# Refining a nanobody against a DUF3024 protein

The starting design is a 126-residue nanobody set against the DUF3024 domain-containing protein of Quatrionicoccus australiensis. All structures and binding effects here are computed, not measured.

Target: MTLPVLIRHLAQTKIEAYCNQRLPAHLPEQVRIDIEIDGDAVTLVESRPHFQHPERWSRLPVARFCFNPASNTWTLFRPHFGPHETWLPYPAKPERDLEKLISLLDTDQTGAFWG

Starting nanobody: QVQLVESGGGLVQAGDSLRLSCAASGRTSSIKAMAWFRQAPGKEREFVAAISWRRDATYYADSVRGRFTISKDNAKNTVNLRMNSLKSEDTAIYYCAAYTKAPPFGSFSPSEVTYWGQGTQVTVSS

The two are predicted to dock like this:
Amino acid sequence: MTLPVLIRHLAQTKIEAYCNQRLPAHLPEQVRIDIEIDGDAVTLVESRPHFQHPERWSRLPVARFCFNPASNTWTLFRPHFGPHETWLPYPAKPERDLEKLISLLDTDQTGAFWG
Amino acid sequence: QVQLVESGGGLVQAGDSLRLSCAASGRTSSIKAMAWFRQAPGKEREFVAAISWRRDATYYADSVRGRFTISKDNAKNTVNLRMNSLKSEDTAIYYCAAYTKAPPFGSFSPSEVTYWGQGTQVTVSS
């Protein structure tokens, strides 16, 4: 399933605004932010220089937002760190307002995203 | 409550290496990240390095990247800072810090630290 163009633009704009607000100004060489859109999912990925090979970038998944067009809501997923990149539902109800889920990502009470 | 105990500071010569340790005790399950800060005389406390506890993401100030290495020992709730190629500019009191809320993108600030250690002096003579 593919995100509608307007929903895709809105999600990318809001997530980019969040990242720009929070990214430390003095660390752009150490942190890159990618917003990946695939199907109905928008995935936030942090990339950092590889410790042993700093010319390469290591991928570190942060959060995934999945849109349901039938209910016009977003669902937040957290990464599960294991041998494969796996996404588990974050314990929060679906929201029409993406910024409510971005707020949960930022607060990160459980440490699921940034801890 | 969490208690942080630093060790390993001292007087060394420029070019030497030094290893700081910080052991956490108490309600350590609340810790989401740990960091080292330092404060030179007449300056504000500045970020040195940090590690997120579950993600193992490491972050370094530009002035120490490539010379310092932060690591953790999950079994001992200990964070280590290995400092190589020390310079006189590295002279400072080094403070261990613990966060109960890990900041996004390594945006570690002193104002969001939940627990501080007492600090340990590192002096680098030429």
């Amino acid at each position: 399933m593919t995100l509608p163009v307007l929903i895709r633009h809105l999600a990318q704009t809001k997530i980019e605004a969040y990242c720009n607000q929070r990214l430390p100004a003095h660390l752009p060489e150490q942190v890159r932010i990618d917003i990946e859109i695939d199907g109905d999912a928008v995935t936030l990925v942090e990339s950092r220089p590889h410790f042993q090979h700093p010319e390469r970038w290591s991928r570190l998944p942060v959060a995934r937002f999945c849109f349901n067009p039938a209910s016009n809501t977003w669902t937040l997923f957290r990464p599960h760190f294991g041998p494969h990149e796996t996404w588990l539902p974050y314990p929060a109800k679906p929201e029409r307002d993406l910024e409510k889920l971005i707020s949960l990502l930022d607060t990160d009470q459980t440490g699921a995203f940034w801890g | 409550q969490v208690q942080l105990v630093e060790s390993g500071g001292g007087l060394v010569q420029a070019g030497d290496s030094l290893r700081l340790s910080c052991a956490a005790s108490g309600r350590t399950s609340s810790i989401k990240a740990m960091a080292w800060f330092r404060q030179a005389p007449g300056k504000e406390r500045e970020f040195v390095a940090a590690i997120s506890w579950r993600r193992d993401a490491t972050y370094y100030a530009d002035s120490v990247r490539g010379r310092f290495t932060i690591s953790k020992d999950n079994a001992k709730n200990t964070v280590n800072l290995r400092m190589n190629s020390l310079k006189s500019e590295d002279t400072a009191i080094y403070y261990c810090a613990a966060y109960t809320k890990a900041p996004p993108f390594g945006s570690f600030s002193p104002s969001e630290v939940t627990y501080w250690g007492q600090g340990t002096q590192v002096t680098v003579s030429s």

Numbering is sequential along each chain, without an antibody scheme. In CDR2, Arg55 forms a salt bridge with target Glu46 and lies against the target's C-terminal Trp114 and Gly115, while Tyr59 hydrogen-bonds to the same glutamate. In CDR3, Phe105 occupies a largely hydrophobic patch formed by target Cys19, Arg22, Leu23, Ile33 and Trp114. Each step modifies the best nanobody so far, the incumbent, and only improvements are kept.

## Step 1: R55M and F105L

With R55M and F105L, predicted binding is much weaker. No reliable pose emerges, so the new contacts are unknown. Methionine lacks the charge that paired with target Glu46, and leucine offers less surface than phenylalanine; either loss could matter.

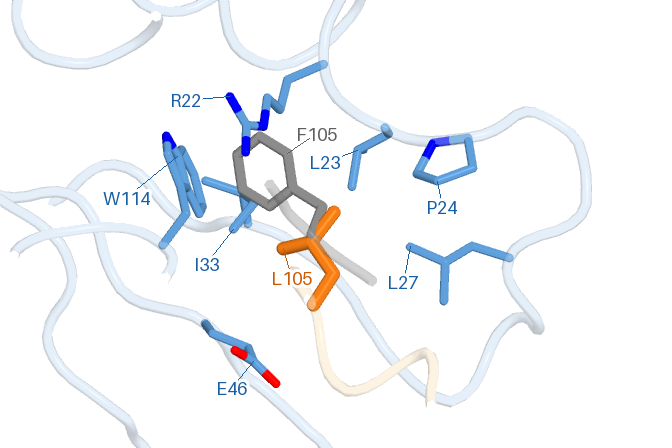
F105L, with the old side chain gray, the new one orange, and target residues including Leu23, Ile33 and Trp114 blue. Throughout, dashed lines are the polar contacts of just the one model drawn; only those that persist from model to model count as bonds in the text.

## Step 2: Y59F and F105Y

Y59F with F105Y is predicted to be strongly deleterious. One removes the hydroxyl that bonded to target Glu46, and the other brings a hydroxyl to the hydrophobic patch. Both are plausible costs, but the variant cannot be placed with confidence.

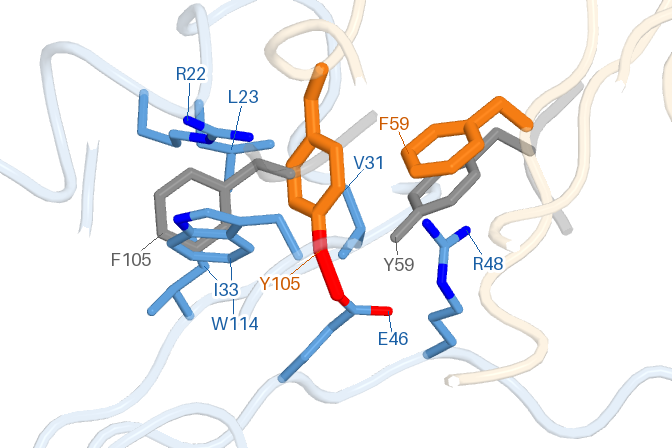
Y59F and F105Y near target Leu23, Ile33, Glu46 and Arg48.

## Step 3: S52R and A102S

The variant carrying S52R and A102S is predicted to bind more tightly and becomes the incumbent. Ser52 hydrogen-bonded to the backbone of target Gly115. Ser102 now fills that role, while Arg52 lies against target Trp114 and bonds to its backbone. Fuller pairing of the target's C-terminal backbone may outweigh the loss of binder Arg55's salt bridge, though neither substitution can be credited alone.

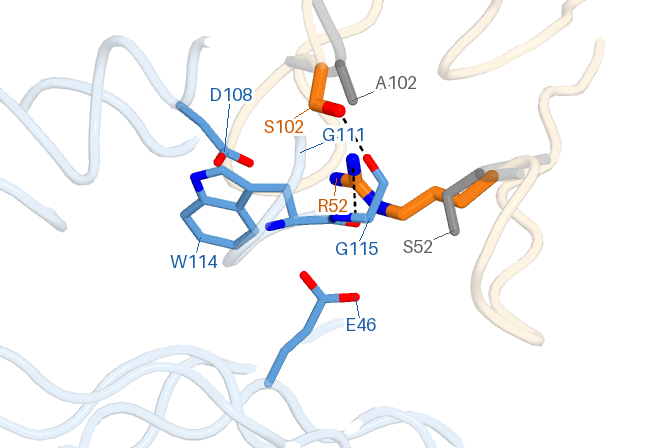
S52R and A102S beside target Trp114 and Gly115.

## Step 4: S107R

S107R is predicted to be neutral and is not kept. Arginine preserves serine's contact with target Pro24 but brings a positive charge near target Arg22, apparently for no net benefit.

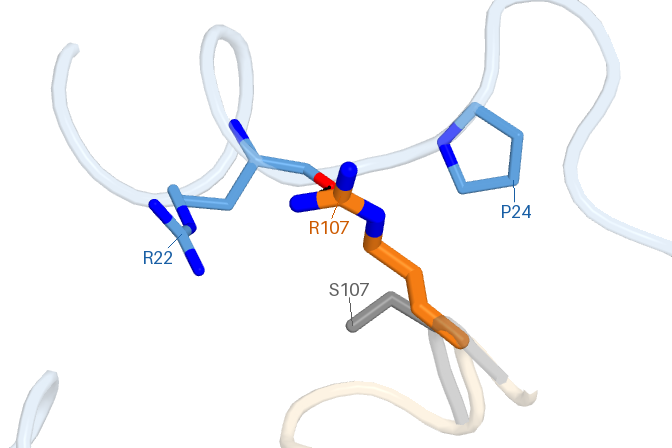
S107R with target Arg22 and Pro24.

## Step 5: R52L

R52L makes predicted binding much weaker. Leucine's side chain cannot donate arginine's hydrogen bond to the backbone of target Trp114 and only grazes that residue. Binder Arg55 also loses contacts with target Phe113 and Trp114, suggesting that Arg52 helps seat the surrounding loop.

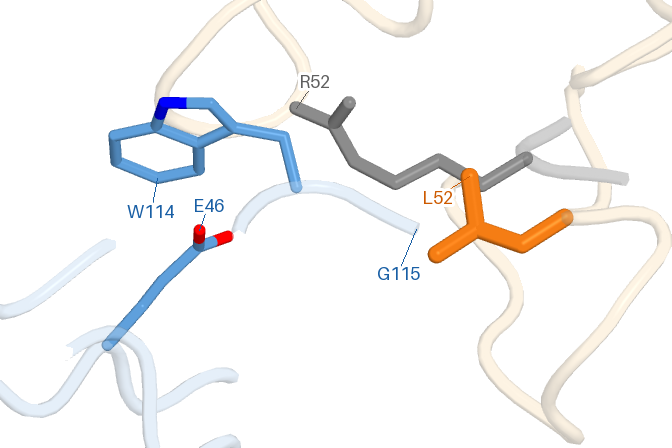
R52L near target Glu46, Trp114 and Gly115.

## Step 6: Y59W

The Y59W variant is predicted to bind far more weakly. Tyrosine touched target Val31 and hydrogen-bonded to target Glu46 and Arg48; tryptophan merely rests against Arg48. The larger ring, lacking a hydroxyl, seems poorly matched to this polar site.

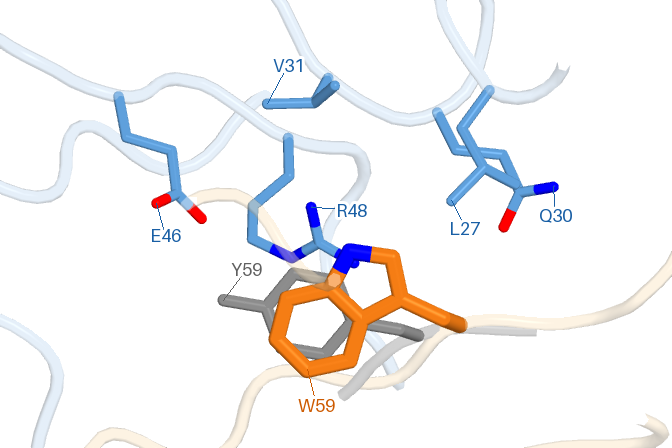
Y59W among target Val31, Glu46 and Arg48.

## Step 7: A57L

A57L is predicted to be deleterious. Leucine reaches target Leu60, which alanine scarcely met, but binder Arg55 loses its own contact with Leu60 and its bond to the backbone of target Pro61. The added bulk appears to displace a useful neighbor.

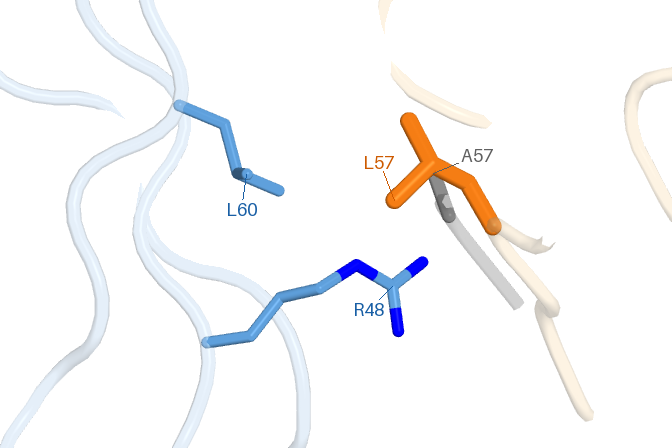
A57L with target Arg48 and Leu60.

## Step 8: P104L

Predicted binding is stronger with P104L, which joins the incumbent. Proline lay against target Arg22 and Trp114; leucine keeps the tryptophan contact and meets target Asp106 instead of Arg22. A longer nonpolar side chain may fit better here, and removing proline's ring may also relax the loop.

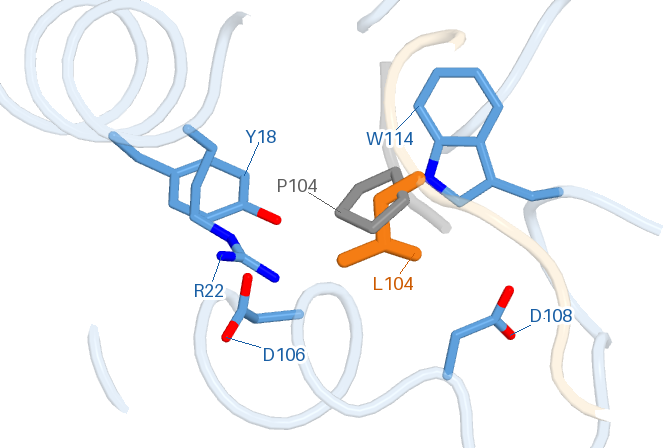
P104L near target Arg22, Asp106 and Trp114.

## Step 9: T58R and S102L

Together, T58R and S102L greatly weaken predicted binding, and no dependable pose is found. Leucine lacks the hydroxyl with which Ser102 could bond to target Gly115, while arginine may be repelled by target Arg48, which threonine only brushed. Both explanations are tentative.

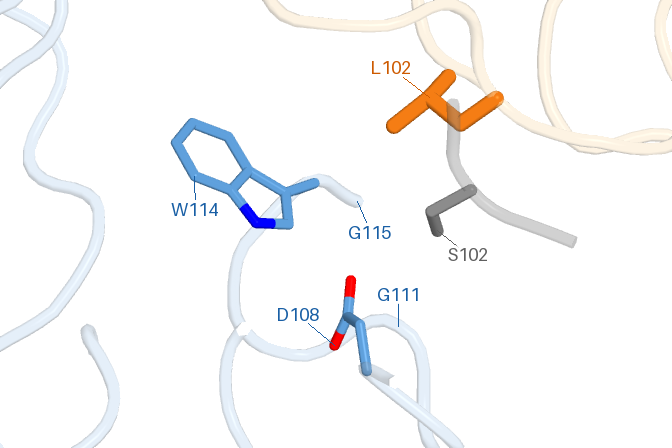
S102L near target Asp108, Trp114 and Gly115.

## Step 10: R52G and Y59F

Combining R52G with Y59F is predicted to be strongly deleterious. Glycine gives up arginine's hold on target Trp114, and Phe59 rests on target Arg48 without tyrosine's hydrogen bond to target Glu46. Each removes a polar interaction, but their costs cannot be separated.

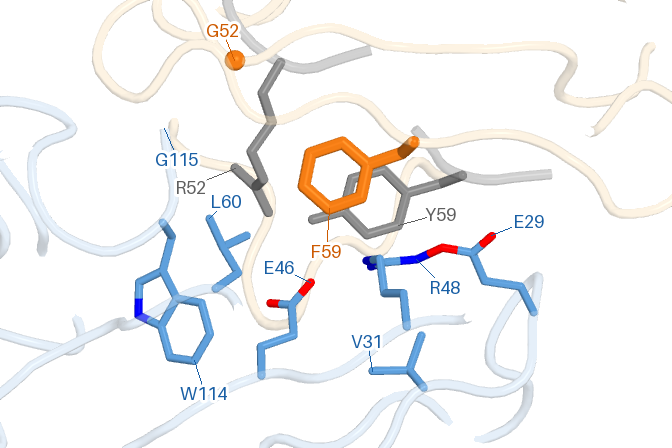
R52G and Y59F with target Glu46, Arg48 and Trp114.

## Step 11: R52K and P103R

With R52K and P103R, the nanobody is predicted to bind more weakly. Lysine retains the backbone bond to target Trp114 and adds a salt bridge with target Glu46, while binder position 103 stays peripheral. Binder Arg55, however, loses contact with target Pro79, Trp114 and Gly115, which may outweigh the new charge pair.

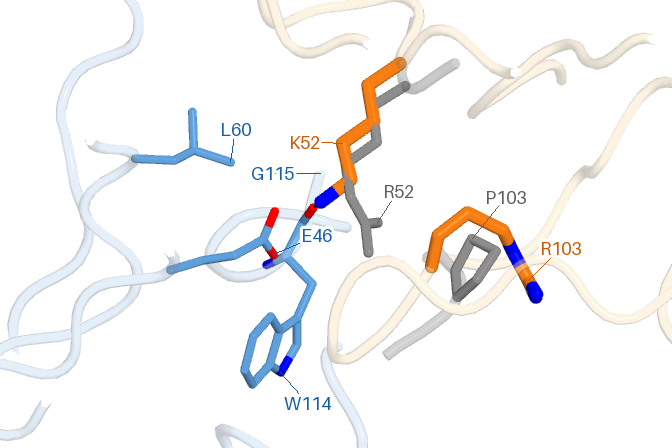
R52K and P103R near target Glu46, Trp114 and Gly115.

## Step 12: R52M and G106S

Predicted binding is far weaker after R52M and G106S, and the pose is uncertain. Methionine cannot reproduce arginine's hydrogen bond to target Trp114. Serine might also crowd the loop where glycine passed close to target Glu46.

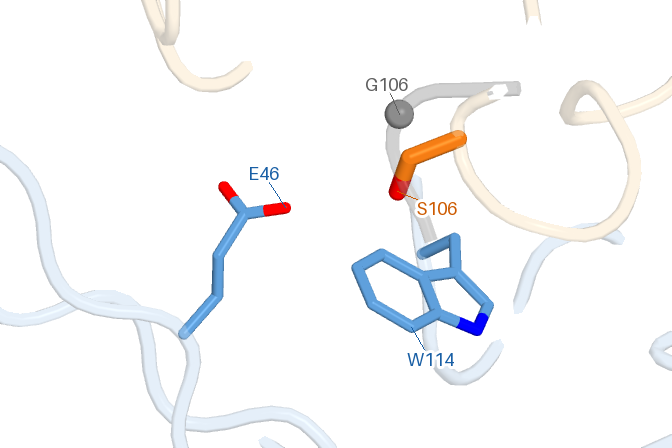
G106S laid onto the earlier design's pose, with target Glu46 and Trp114.

## Step 13: K32T and F105R

The pair K32T and F105R is predicted to be highly deleterious. Binder position 32 makes little contact before or after. Phe105, by contrast, covered the hydrophobic patch, whereas arginine only skims target Arg22 and Leu23. Losing this nonpolar packing is the likelier cause, although it is not isolated.

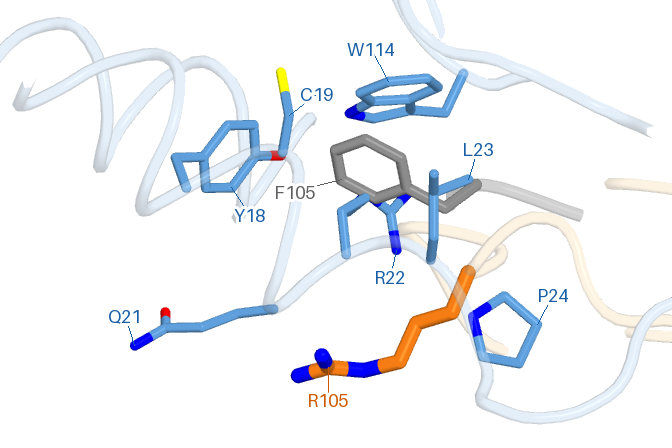
F105R near target Tyr18, Arg22, Leu23 and Trp114.

## Step 14: W53L and P103V

W53L and P103V together strengthen predicted binding, and both enter the incumbent. Neither tryptophan nor leucine at 53 touches the target consistently, and valine, like proline, only grazes target Trp114, so direct contacts do not explain the gain. The effect may be indirect: binder Ser102 trades its bond to target Gly115 for bonds to the side chain and backbone of target Asp108.

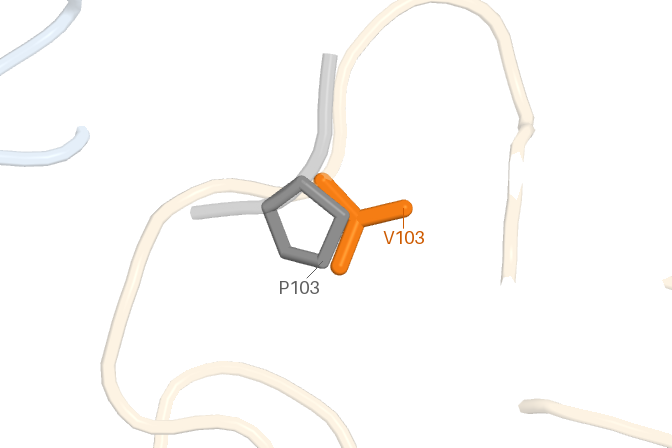
P103V, with no target residue close enough to be drawn.

## Step 15: K32Y and F105V

The variant with K32Y and F105V is predicted to bind much more weakly. Tyr32 exchanges lysine's contact with target Gly115 for one with Gly111 and bonds to the backbone of target Gln109. Val105 still meets target Leu23, Ile33 and Trp114 but misses Tyr18, Cys19 and Arg22, suggesting that it is too small to span the patch.

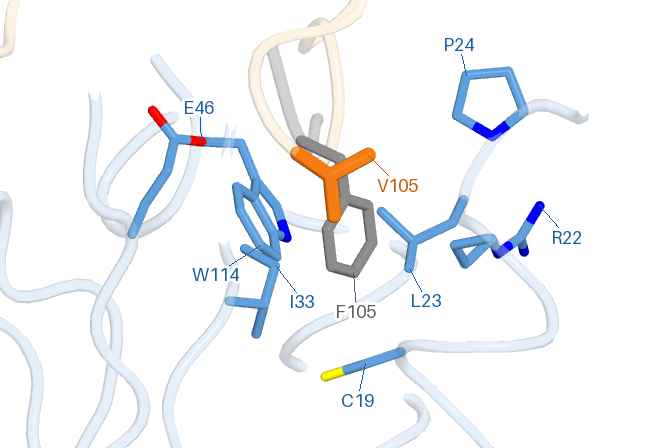
F105V among target Leu23, Ile33 and Trp114.

## Step 16: Y59P and L104V

Y59P with L104V sharply weakens predicted binding. Proline keeps contact with target Arg48 but loses tyrosine's bond to Glu46, and it may distort the binder's backbone. Valine retains target Trp114 but meets Arg22 in place of Asp106, resembling the arrangement before step 8.

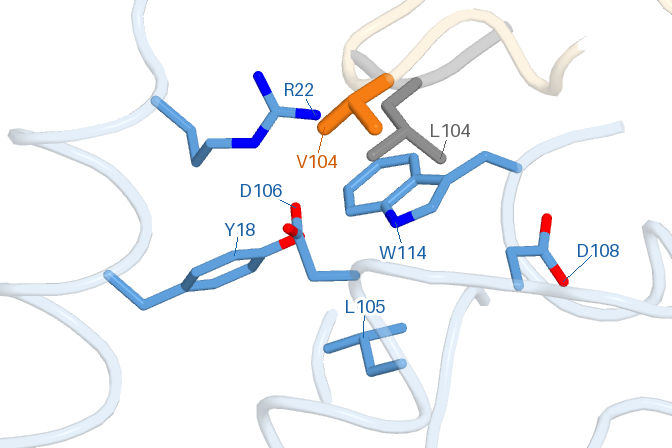
L104V near target Arg22, Asp106 and Trp114.

## Step 17: R54Y and F105L

R54Y and F105L are jointly predicted to be strongly deleterious. Tyr54 removes a like charge near target Arg78 but leaves target Phe81 for Gly111 and Gly115. Leu105 keeps most of the hydrophobic patch, losing target Tyr18. These modest shifts explain the large drop only partly; binder Arg55 losing target Trp114 may contribute.

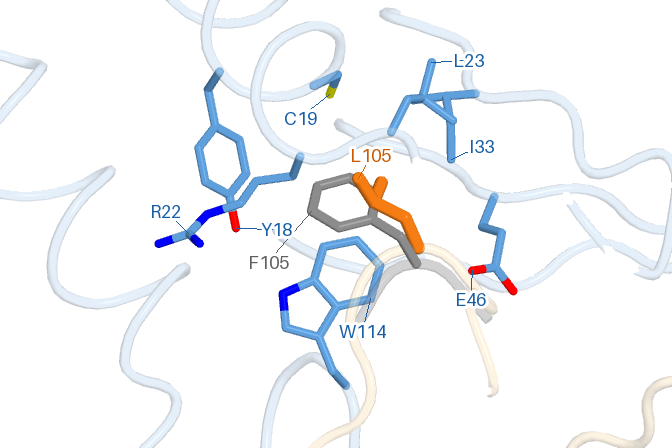
F105L among target Tyr18, Leu23, Ile33 and Trp114.

## What the target wants

The best design carries S52R, W53L, A102S, P103V and P104L. It is predicted to bind far more tightly than the start, with a confidently modelled interface.

Final nanobody: QVQLVESGGGLVQAGDSLRLSCAASGRTSSIKAMAWFRQAPGKEREFVAAIRLRRDATYYADSVRGRFTISKDNAKNTVNLRMNSLKSEDTAIYYCAAYTKSVLFGSFSPSEVTYWGQGTQVTVSS

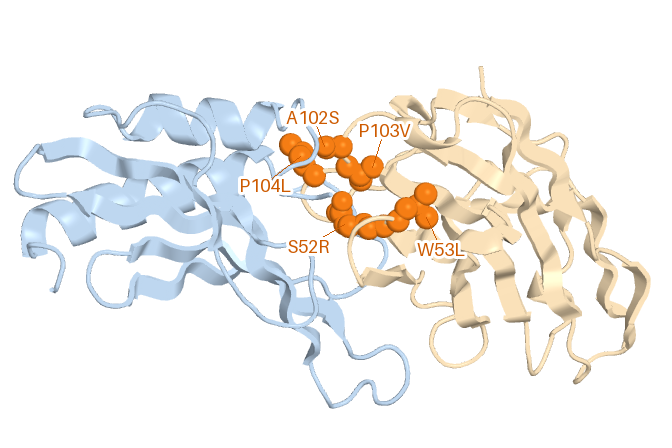
The final complex, with the target pale blue, the nanobody pale orange and the substituted side chains as orange spheres.

In CDR3, the predictions favor nonpolar side chains around target Trp114: phenylalanine at 105 to span the hydrophobic patch, and leucine at 104 beside it. Every variant with a smaller, more polar or charged residue at 105 fares much worse, although each carries a second substitution. Serine at 102 supplies a small hydrogen-bonding partner for target Asp108.

In CDR2, they favor arginine at 52 to engage the target's C-terminal backbone, tyrosine at 59 to bond with target Glu46, and a small residue at 57 that leaves room for binder Arg55. They disfavor leucine at 52 or 57 and tryptophan at 59. Leu53 and Val103 are favored as a pair despite making little contact, while a new contact or salt bridge is no assurance of stronger predicted binding when established interactions are lost with it.